The starting design is a 119-residue nanobody (VHH) that lays framework and CDR side chains against loops of its target, the type IV secretion protein Rhs from Enterobacterales.

Target sequence, possibly a single domain: MQEGTLRLLTSGELRLARELFHDAINYAKVWIHCDSYLPFGLQQPQRVMAPNGEIYFRSYNYCADFSLADIVRQHLFMHEMTHVWQFQKSYNVRLHGLFFL

Starting nanobody: EVQLVESGGGVVQPGRSLRLSCAASGFTSSLSFMSWVRQAPGKGLEWIGDIDDDGDTGYNPSLKSLVTISRDDSTNTLYLQMNSLRAEDTAIYYCAKPVGSPGRKSWLWGKGTLVTVSS

The two are predicted to dock like this:
């Protein structure tokens, strides 16, 4: 896979994520990148990052559909979805706080 | 105007420690992802580590035992503590942060601070 691409979750990936997170994640906002989050390609090949609620895989770890991958890659995907959930939860708290101010 | 300014660089002897600072100004919110990167003479850029708005850190495995990143949100200041410095740690050290919208992310860099490790 050439880096520089992005996609939404596959139907299989949605099924995996919903088993743990249910409706706690707004899945329509979850983008999967095959690219470096850090500038100049500085995200190390084996590192996965989700600092802005979108998941950045390098080509080393990227799968077109993690639900069809081995258990290690499925675990990697679900681990990163935990960071997505934490990001969205933090964002919702900030919006709620601004609304009451 | 948004700016990042690194400081704390200088000449140090091998084996010593040094703390670098990155002062951020022009932001209304202090919390965001921040990164340290260095460039040794004649070499490419090397990622050192990063810290997110929750204080969670990630480090280059080759440097993990030698560096610590921290932040002080009350002063909008990012820190890099470096221990047991070696001649190979001679470099210009930069801080960086993402700016712009998620779909049009770009990076703001500081001017850098030079660290020279020499006997």
């Amino acid at each position: 896979m050439q880096e520089g691409t992005l996609r939404l979750l596959t139907s299989g990936e949605l099924r995996l994520a919903r088993e743990l997170f249910h409706d706690a994640i707004n899945y329509a906002k979850v983008w999967i990148h095959c690219d470096s989050y850090l500038p100049f390609g500085l995200q190390q090949p084996q590192r996965v990052m989700a600092p802005n609620g979108e998941i950045y895989f390098r080509s080393y770890n990227y799968c077109a559909d993690f639900s069809l991958a081995d258990i290690v890659r499925q675990h990697l995907f679900m681990h990163e979805m935990t960071h997505v959930w934490q990001f969205q939860k933090s964002y919702n708290v900030r919006l709620h706080g601004l609304f009451f101010l | 105007e948004v700016q990042l300014v690194e400081s704390g660089g200088g000449v140090v002897q091998p084996g010593r420690s040094l703390r670098l600072s990155c002062a951020a100004s022009g932001f209304t919110s202090s919390l965001s992802f921040m990164s340290w990167v260095r460039q040794a003479p004649g070499k490419g850029l090397e990622w050192i580590g990063d810290i997110d708005d929750d204080g969670d850190t990630g480090y280059n495995p080759s440097l993990k035992s030698l560096v610590t990143i921290s932040r002080d949100d009350s002063t909008n200041t990012l820190y890099l503590q470096m221990n047991s410095l070696r001649a190979e740690d001679t470099a210009i050290y930069y801080c960086a942060k993402p700016v712009g919208s998620p779909g049009r992310k770009s990076w703001l860099w500081g001017k850098g601070t030079l660290v020279t490790v020499s006997s």

All structures and binding outcomes here are computed, and none has been checked by experiment. Numbering runs sequentially along each chain and follows no antibody scheme.

The binder's framework residues V37, L45, W47 and W109 cover a hydrophobic stretch formed by target L38, P39, F40 and L42. Binder F33 in CDR1 and W107 in CDR3 both meet target Y37 and L38, while binder K105 hydrogen-bonds to the backbone of Y37. In CDR2, D50 forms a salt bridge with target R47. Each round makes one or more swaps in the best design so far, called the parent.

## Round 1: CDR2 and CDR3

The likely effect of D50I/G58S/P98L/W107Y is that binding gets much weaker. In the parent, D50 pairs with target R47 and W107 lies on target Y37, L38 and P39, while G58 and P98 only graze the surface. The variant cannot be placed reliably on the target. Losing the charge and shrinking the ring are plausible causes, but the four swaps cannot be separated, and none is kept.

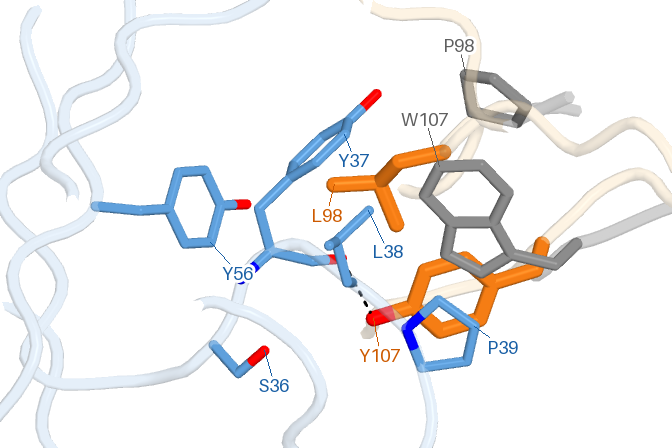
W107Y and P98L near target S36, Y37, L38, P39 and Y56, with old side chains gray, new ones orange and target residues blue. These views use one predicted model apiece and draw its polar contacts as dashes; a bond that most other predictions lack is treated as absent in the text.

## Round 2: Position 52

If D52M is tested, it is predicted to come out ahead of the parent. The CDR2 aspartate has no lasting contact, whereas methionine rests on target P51, which binder F33 also touches. A flexible, nonpolar side chain probably helps by extending that hydrophobic patch. D52M is carried forward.

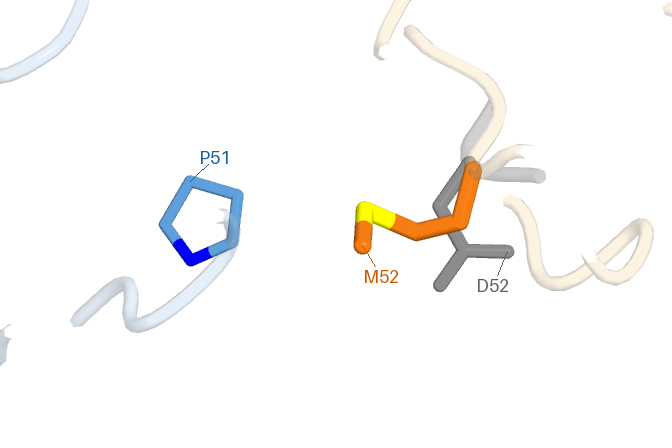
D52M beside target P51.

## Round 3: Valine at 107

Built from the new parent, the W107V variant is modelled as by far the weaker binder. Valine still touches target Y37, L38 and P39, but the nanobody shifts. Binder F33 loses target Y37 and P51, and binder W47 loses target L38. New contacts, including a salt bridge from binder D56 to target R47, do not compensate. The broad indole ring appears to help seat the other aromatic residues, and the parent keeps it.

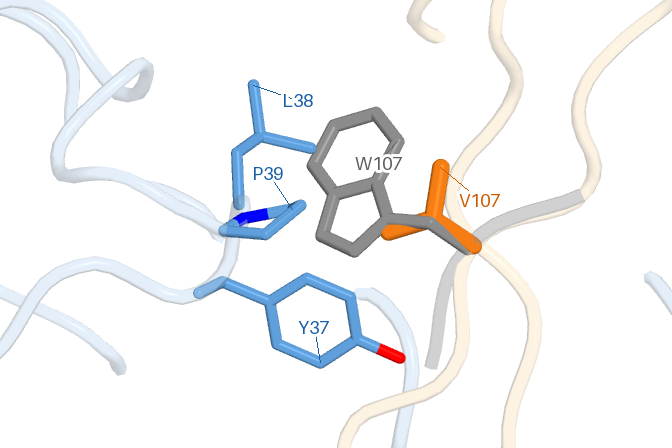
W107V with target Y37, L38 and P39, the old binder laid onto the new pose.

## Round 4: Isoleucine at 107

For W107I, predicted affinity is much lower than the parent's. Where tryptophan covers target Y37, L38 and P39, isoleucine leaves the complex without a dependable arrangement. Together with valine, this suggests that hydrophobicity alone is not enough and that the site prefers a large, flat surface. The swap is dropped.

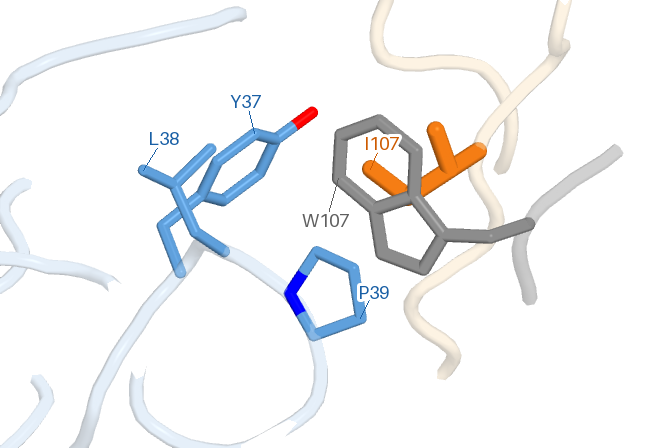
W107I with target Y37, L38 and P39.

## Round 5: Position 50

The D50Y variant looks, in the model, like a far worse binder than the parent. It replaces the carboxylate that pairs with target R47 with a bulky neutral ring, and no trustworthy binding mode emerges. The cost may come from the missing salt bridge, from crowding, or from both. D50 stays.

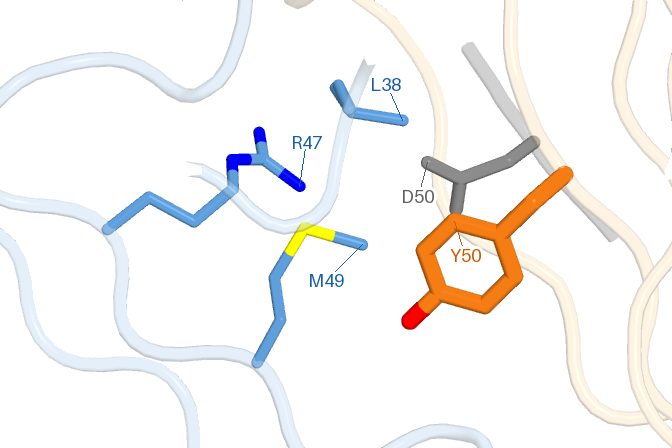
D50Y among target L38, R47 and M49.

## Round 6: Position 29

S29K is expected to make binding neither stronger nor weaker. Neither serine nor lysine holds a contact with the target from this CDR1 position, so the added charge has no evident partner. The parent is unchanged.

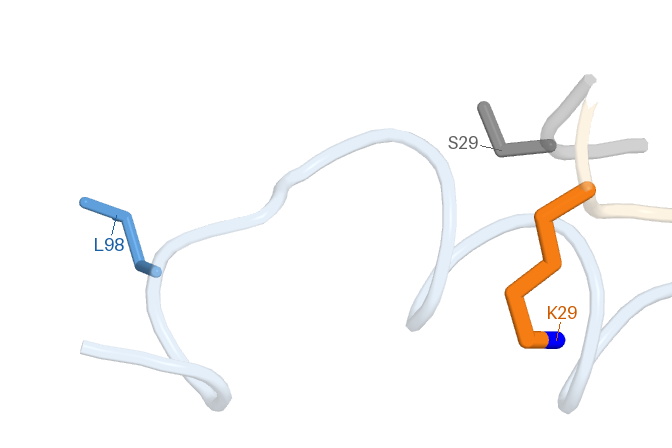
S29K with target L98.

## Round 7: All three CDRs

Put to the test, S35T/D50G/D53S/P98W is expected to fall behind the parent. Binder D50 and D53 give up the parent's salt bridges to target R47 and R94, respectively, and binder K105 trades its hold on target Y37 for a salt bridge with target D35. The new W98 leans on target Y37 and S53 on target F87, while T35, like serine, only brushes target L38.

The losses seem to outweigh the gains, though no single swap can be blamed. A defined pose survives with glycine at 50, hinting that tyrosine's bulk adds to its cost there. The set is discarded.

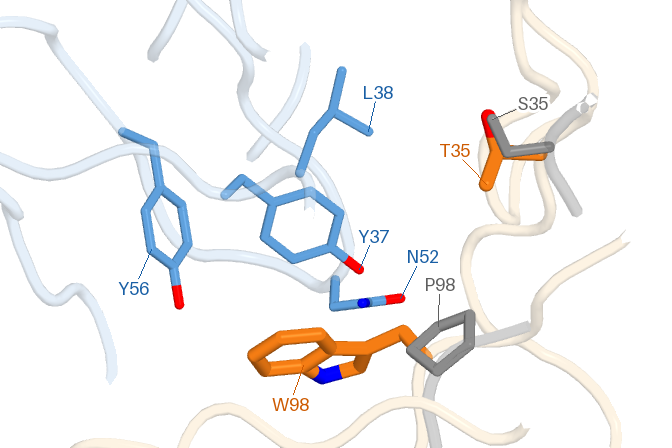
P98W and S35T with target Y37, L38, N52 and Y56.

## Round 8: Positions 50, 53, 105 and 107

The D50W/D53Q/K105M/W107K variant is computed to be a much weaker binder than its parent. It removes the acidic partners of target R47 and R94, replaces the lysine that bonds to target Y37, and puts a charge where tryptophan covers a hydrophobic loop. No credible pose remains to examine, although the result agrees with the single swaps at 50 and 107. None of these is retained.

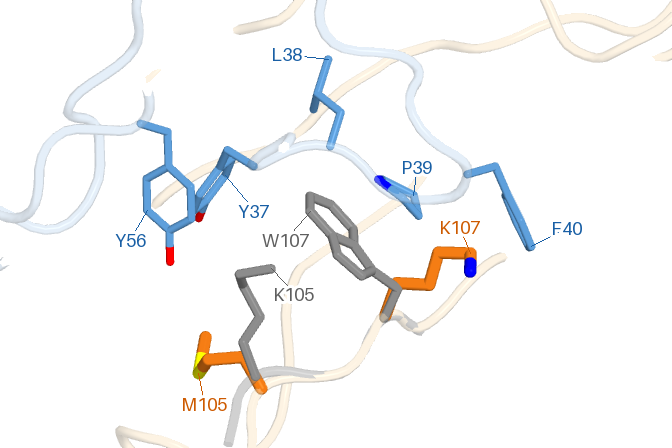
W107K and K105M with target Y37, L38, P39, F40 and Y56, the variant laid onto the earlier design's pose.

## Round 9: Position 103

With G103R, modelled affinity is higher than the parent's. Glycine in this part of CDR3 makes no stable contact. Arginine reaches target W31, on a strand, and forms a salt bridge with target E54. An aromatic ring near an acid suits arginine, whose long chain and flat, charged tip can lie against one while pairing with the other. G103R joins D52M in the parent.

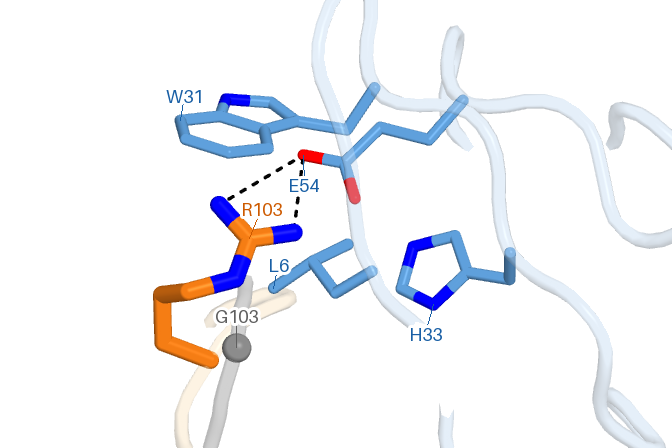
G103R with target L6, W31, H33 and E54.

## Round 10: Positions 53, 58, 105 and 106

By prediction, D53P/G58D/K105E/S106K looks like a better binder than the parent. Where glycine hardly reaches target R47, D58 lies against it and gives it another acidic partner alongside binder D50. E105 stays against target Y37 and exchanges lysine's hydrogen bond to that residue's backbone for bonds to target Y37 and N52. Nearby, binder P102 gains target N52, and R103 gains target L6 and H33.

P53 forfeits the salt bridge to target R94, and position 106 has no regular partner before or after. The contacts point to D58 and E105, but the gain belongs to the group, and all four swaps go forward.

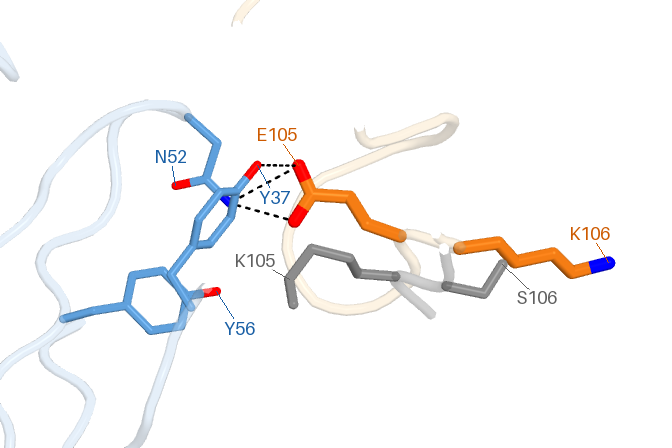
K105E and S106K with target Y37, N52 and Y56.

## Round 11: Position 54

The expected effect of D54G is that binding stays about the same. This CDR2 aspartate has no persistent contact to lose, and glycine adds none. The swap is not adopted.

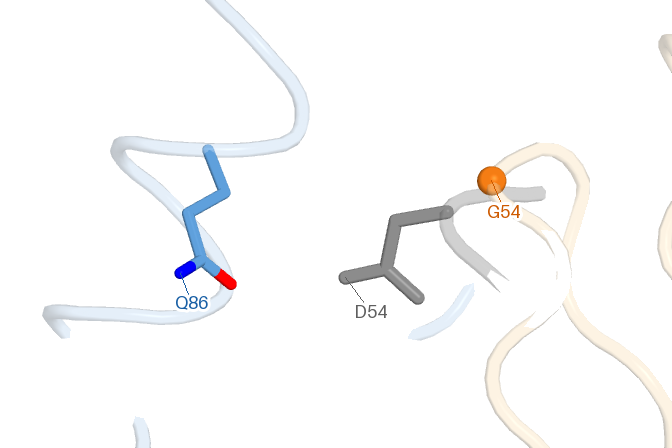
D54G with target Q86.

## Round 12: Alanine at 105

If E105A is tested, it is predicted to finish far behind the parent. Alanine loses both the packing against target Y37 and the hydrogen bonds to Y37 and N52. A new bond from the backbone of binder P102 to target Y56 does not make up for them. This single swap indicates that the glutamate side chain matters in this parent, and it stays.

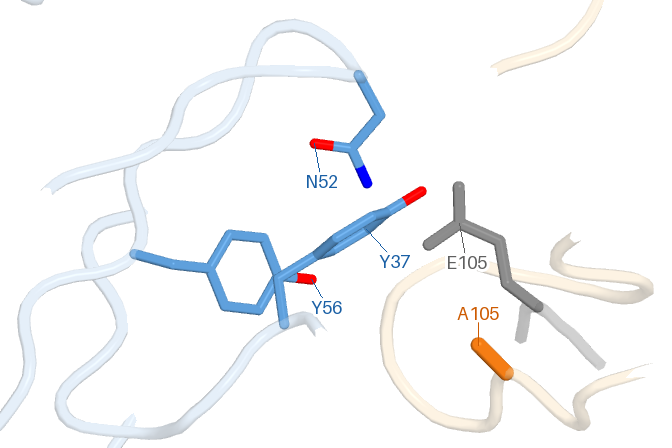
E105A with target Y37, N52 and Y56.

## Round 13: Valine at 105

Made from the same parent, E105V is predicted to be much the weaker binder. Valine keeps contact with target Y37, but its side chain cannot hydrogen-bond. Binder N60, P102 and R103 also lose contacts with target Q44, N52 and H33, respectively, although other hydrogen bonds appear. Touching Y37 thus seems insufficient without a polar group on a long side chain. The swap is rejected.

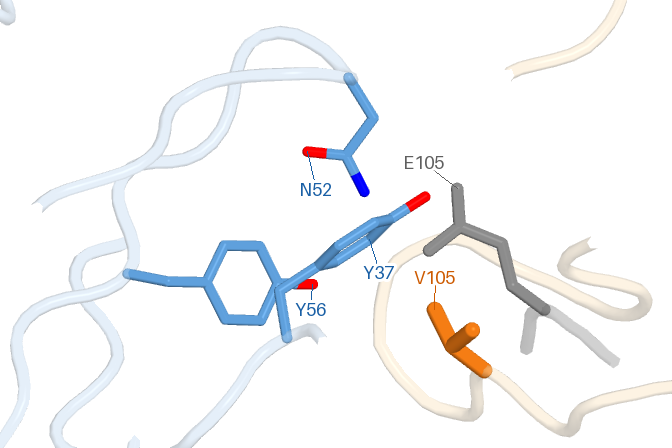
E105V with target Y37, N52 and Y56.

## Round 14: Position 31

For L31N, computed affinity is similar to the parent's. The CDR1 leucine rests against R94 on a target helix, and asparagine only skims it. That contact apparently contributes little, and the parent keeps L31.

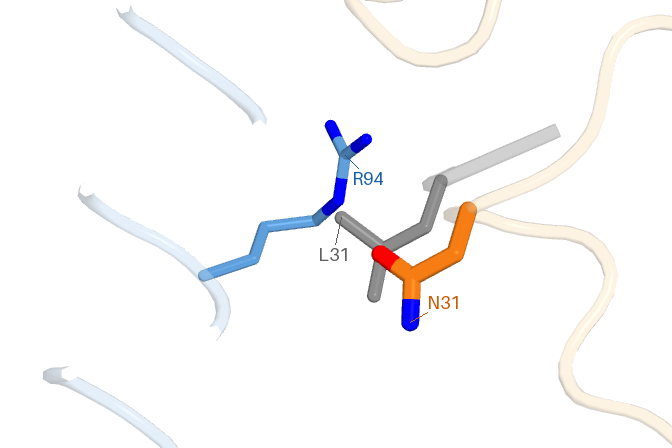
L31N beside target R94.

## Round 15: Positions 31, 52, 98 and 105

As modelled, L31D/M52D/P98D/E105P looks like a far worse binder than the parent. D31 gains a salt bridge with target R94, and D98 a hydrogen bond to target Y37. However, D52 loses methionine's contact with target P51, and P105 sits against target Y37 and Y56 without glutamate's hydrogen bonds. Binder F33 also leaves target L38. Earlier single swaps make 52 and 105 the likely sources of the loss, though this round isolates neither. The parent stands.

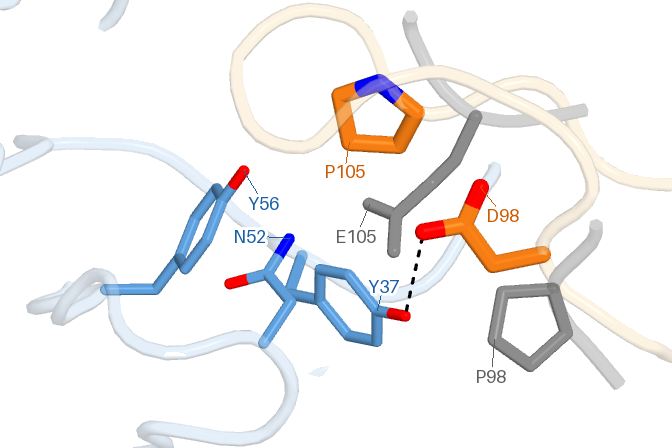
E105P and P98D with target Y37, N52 and Y56.

## Round 16: Position 99

V99S is predicted to leave binding about where it is. Although it lies in CDR3, this position engages the target with neither valine nor serine, and the swap is not kept.

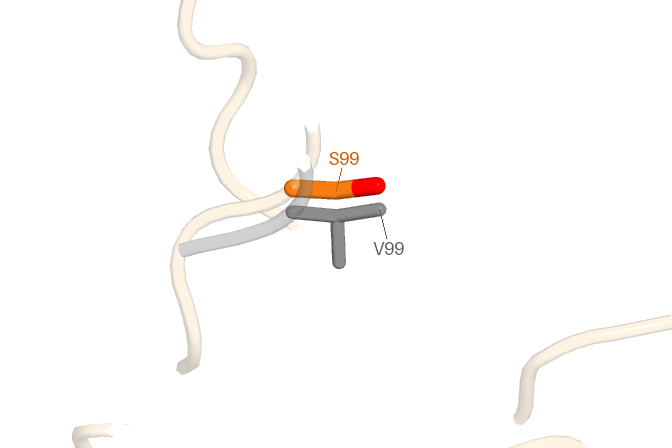
V99S, with no target residue close enough to be drawn.

## What the target asks of a binder

The best design is the one from round 10, carrying D52M/D53P/G58D/G103R/K105E/S106K. It is predicted to bind far better than the start, and its interface is modelled with confidence.

Final nanobody: EVQLVESGGGVVQPGRSLRLSCAASGFTSSLSFMSWVRQAPGKGLEWIGDIMPDGDTDYNPSLKSLVTISRDDSTNTLYLQMNSLRAEDTAIYYCAKPVGSPRREKWLWGKGTLVTVSS

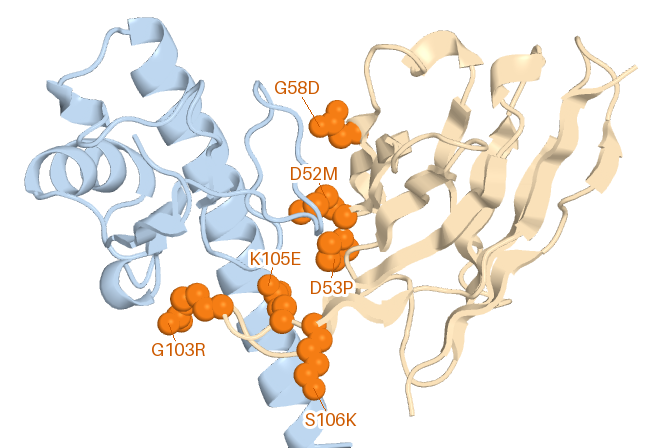
The whole final complex, with the target pale blue, the binder pale orange and side chains that differ from the start as orange spheres.

The predictions favor a broad aromatic and hydrophobic face over the target loop from Y37 to L42. Binder W107 is central to it, supported by F33, V37, L45, W47 and W109, whose roles are inferred from contacts alone. Around that face, they favor a nonpolar methionine at 52 for target P51, an arginine at 103 for target W31 and E54, and an aspartate at 50, probably aided by another at 58, for target R47. At 105 they favor a long side chain that can hydrogen-bond, with glutamate reaching target Y37 and N52.

The predictions disfavor smaller aliphatic residues at 107, a bulky neutral residue at 50 and short nonpolar residues at 105. New contacts elsewhere do not rescue the variants that lose these anchors. The single swaps tried at 29, 31, 54 and 99 make little predicted difference.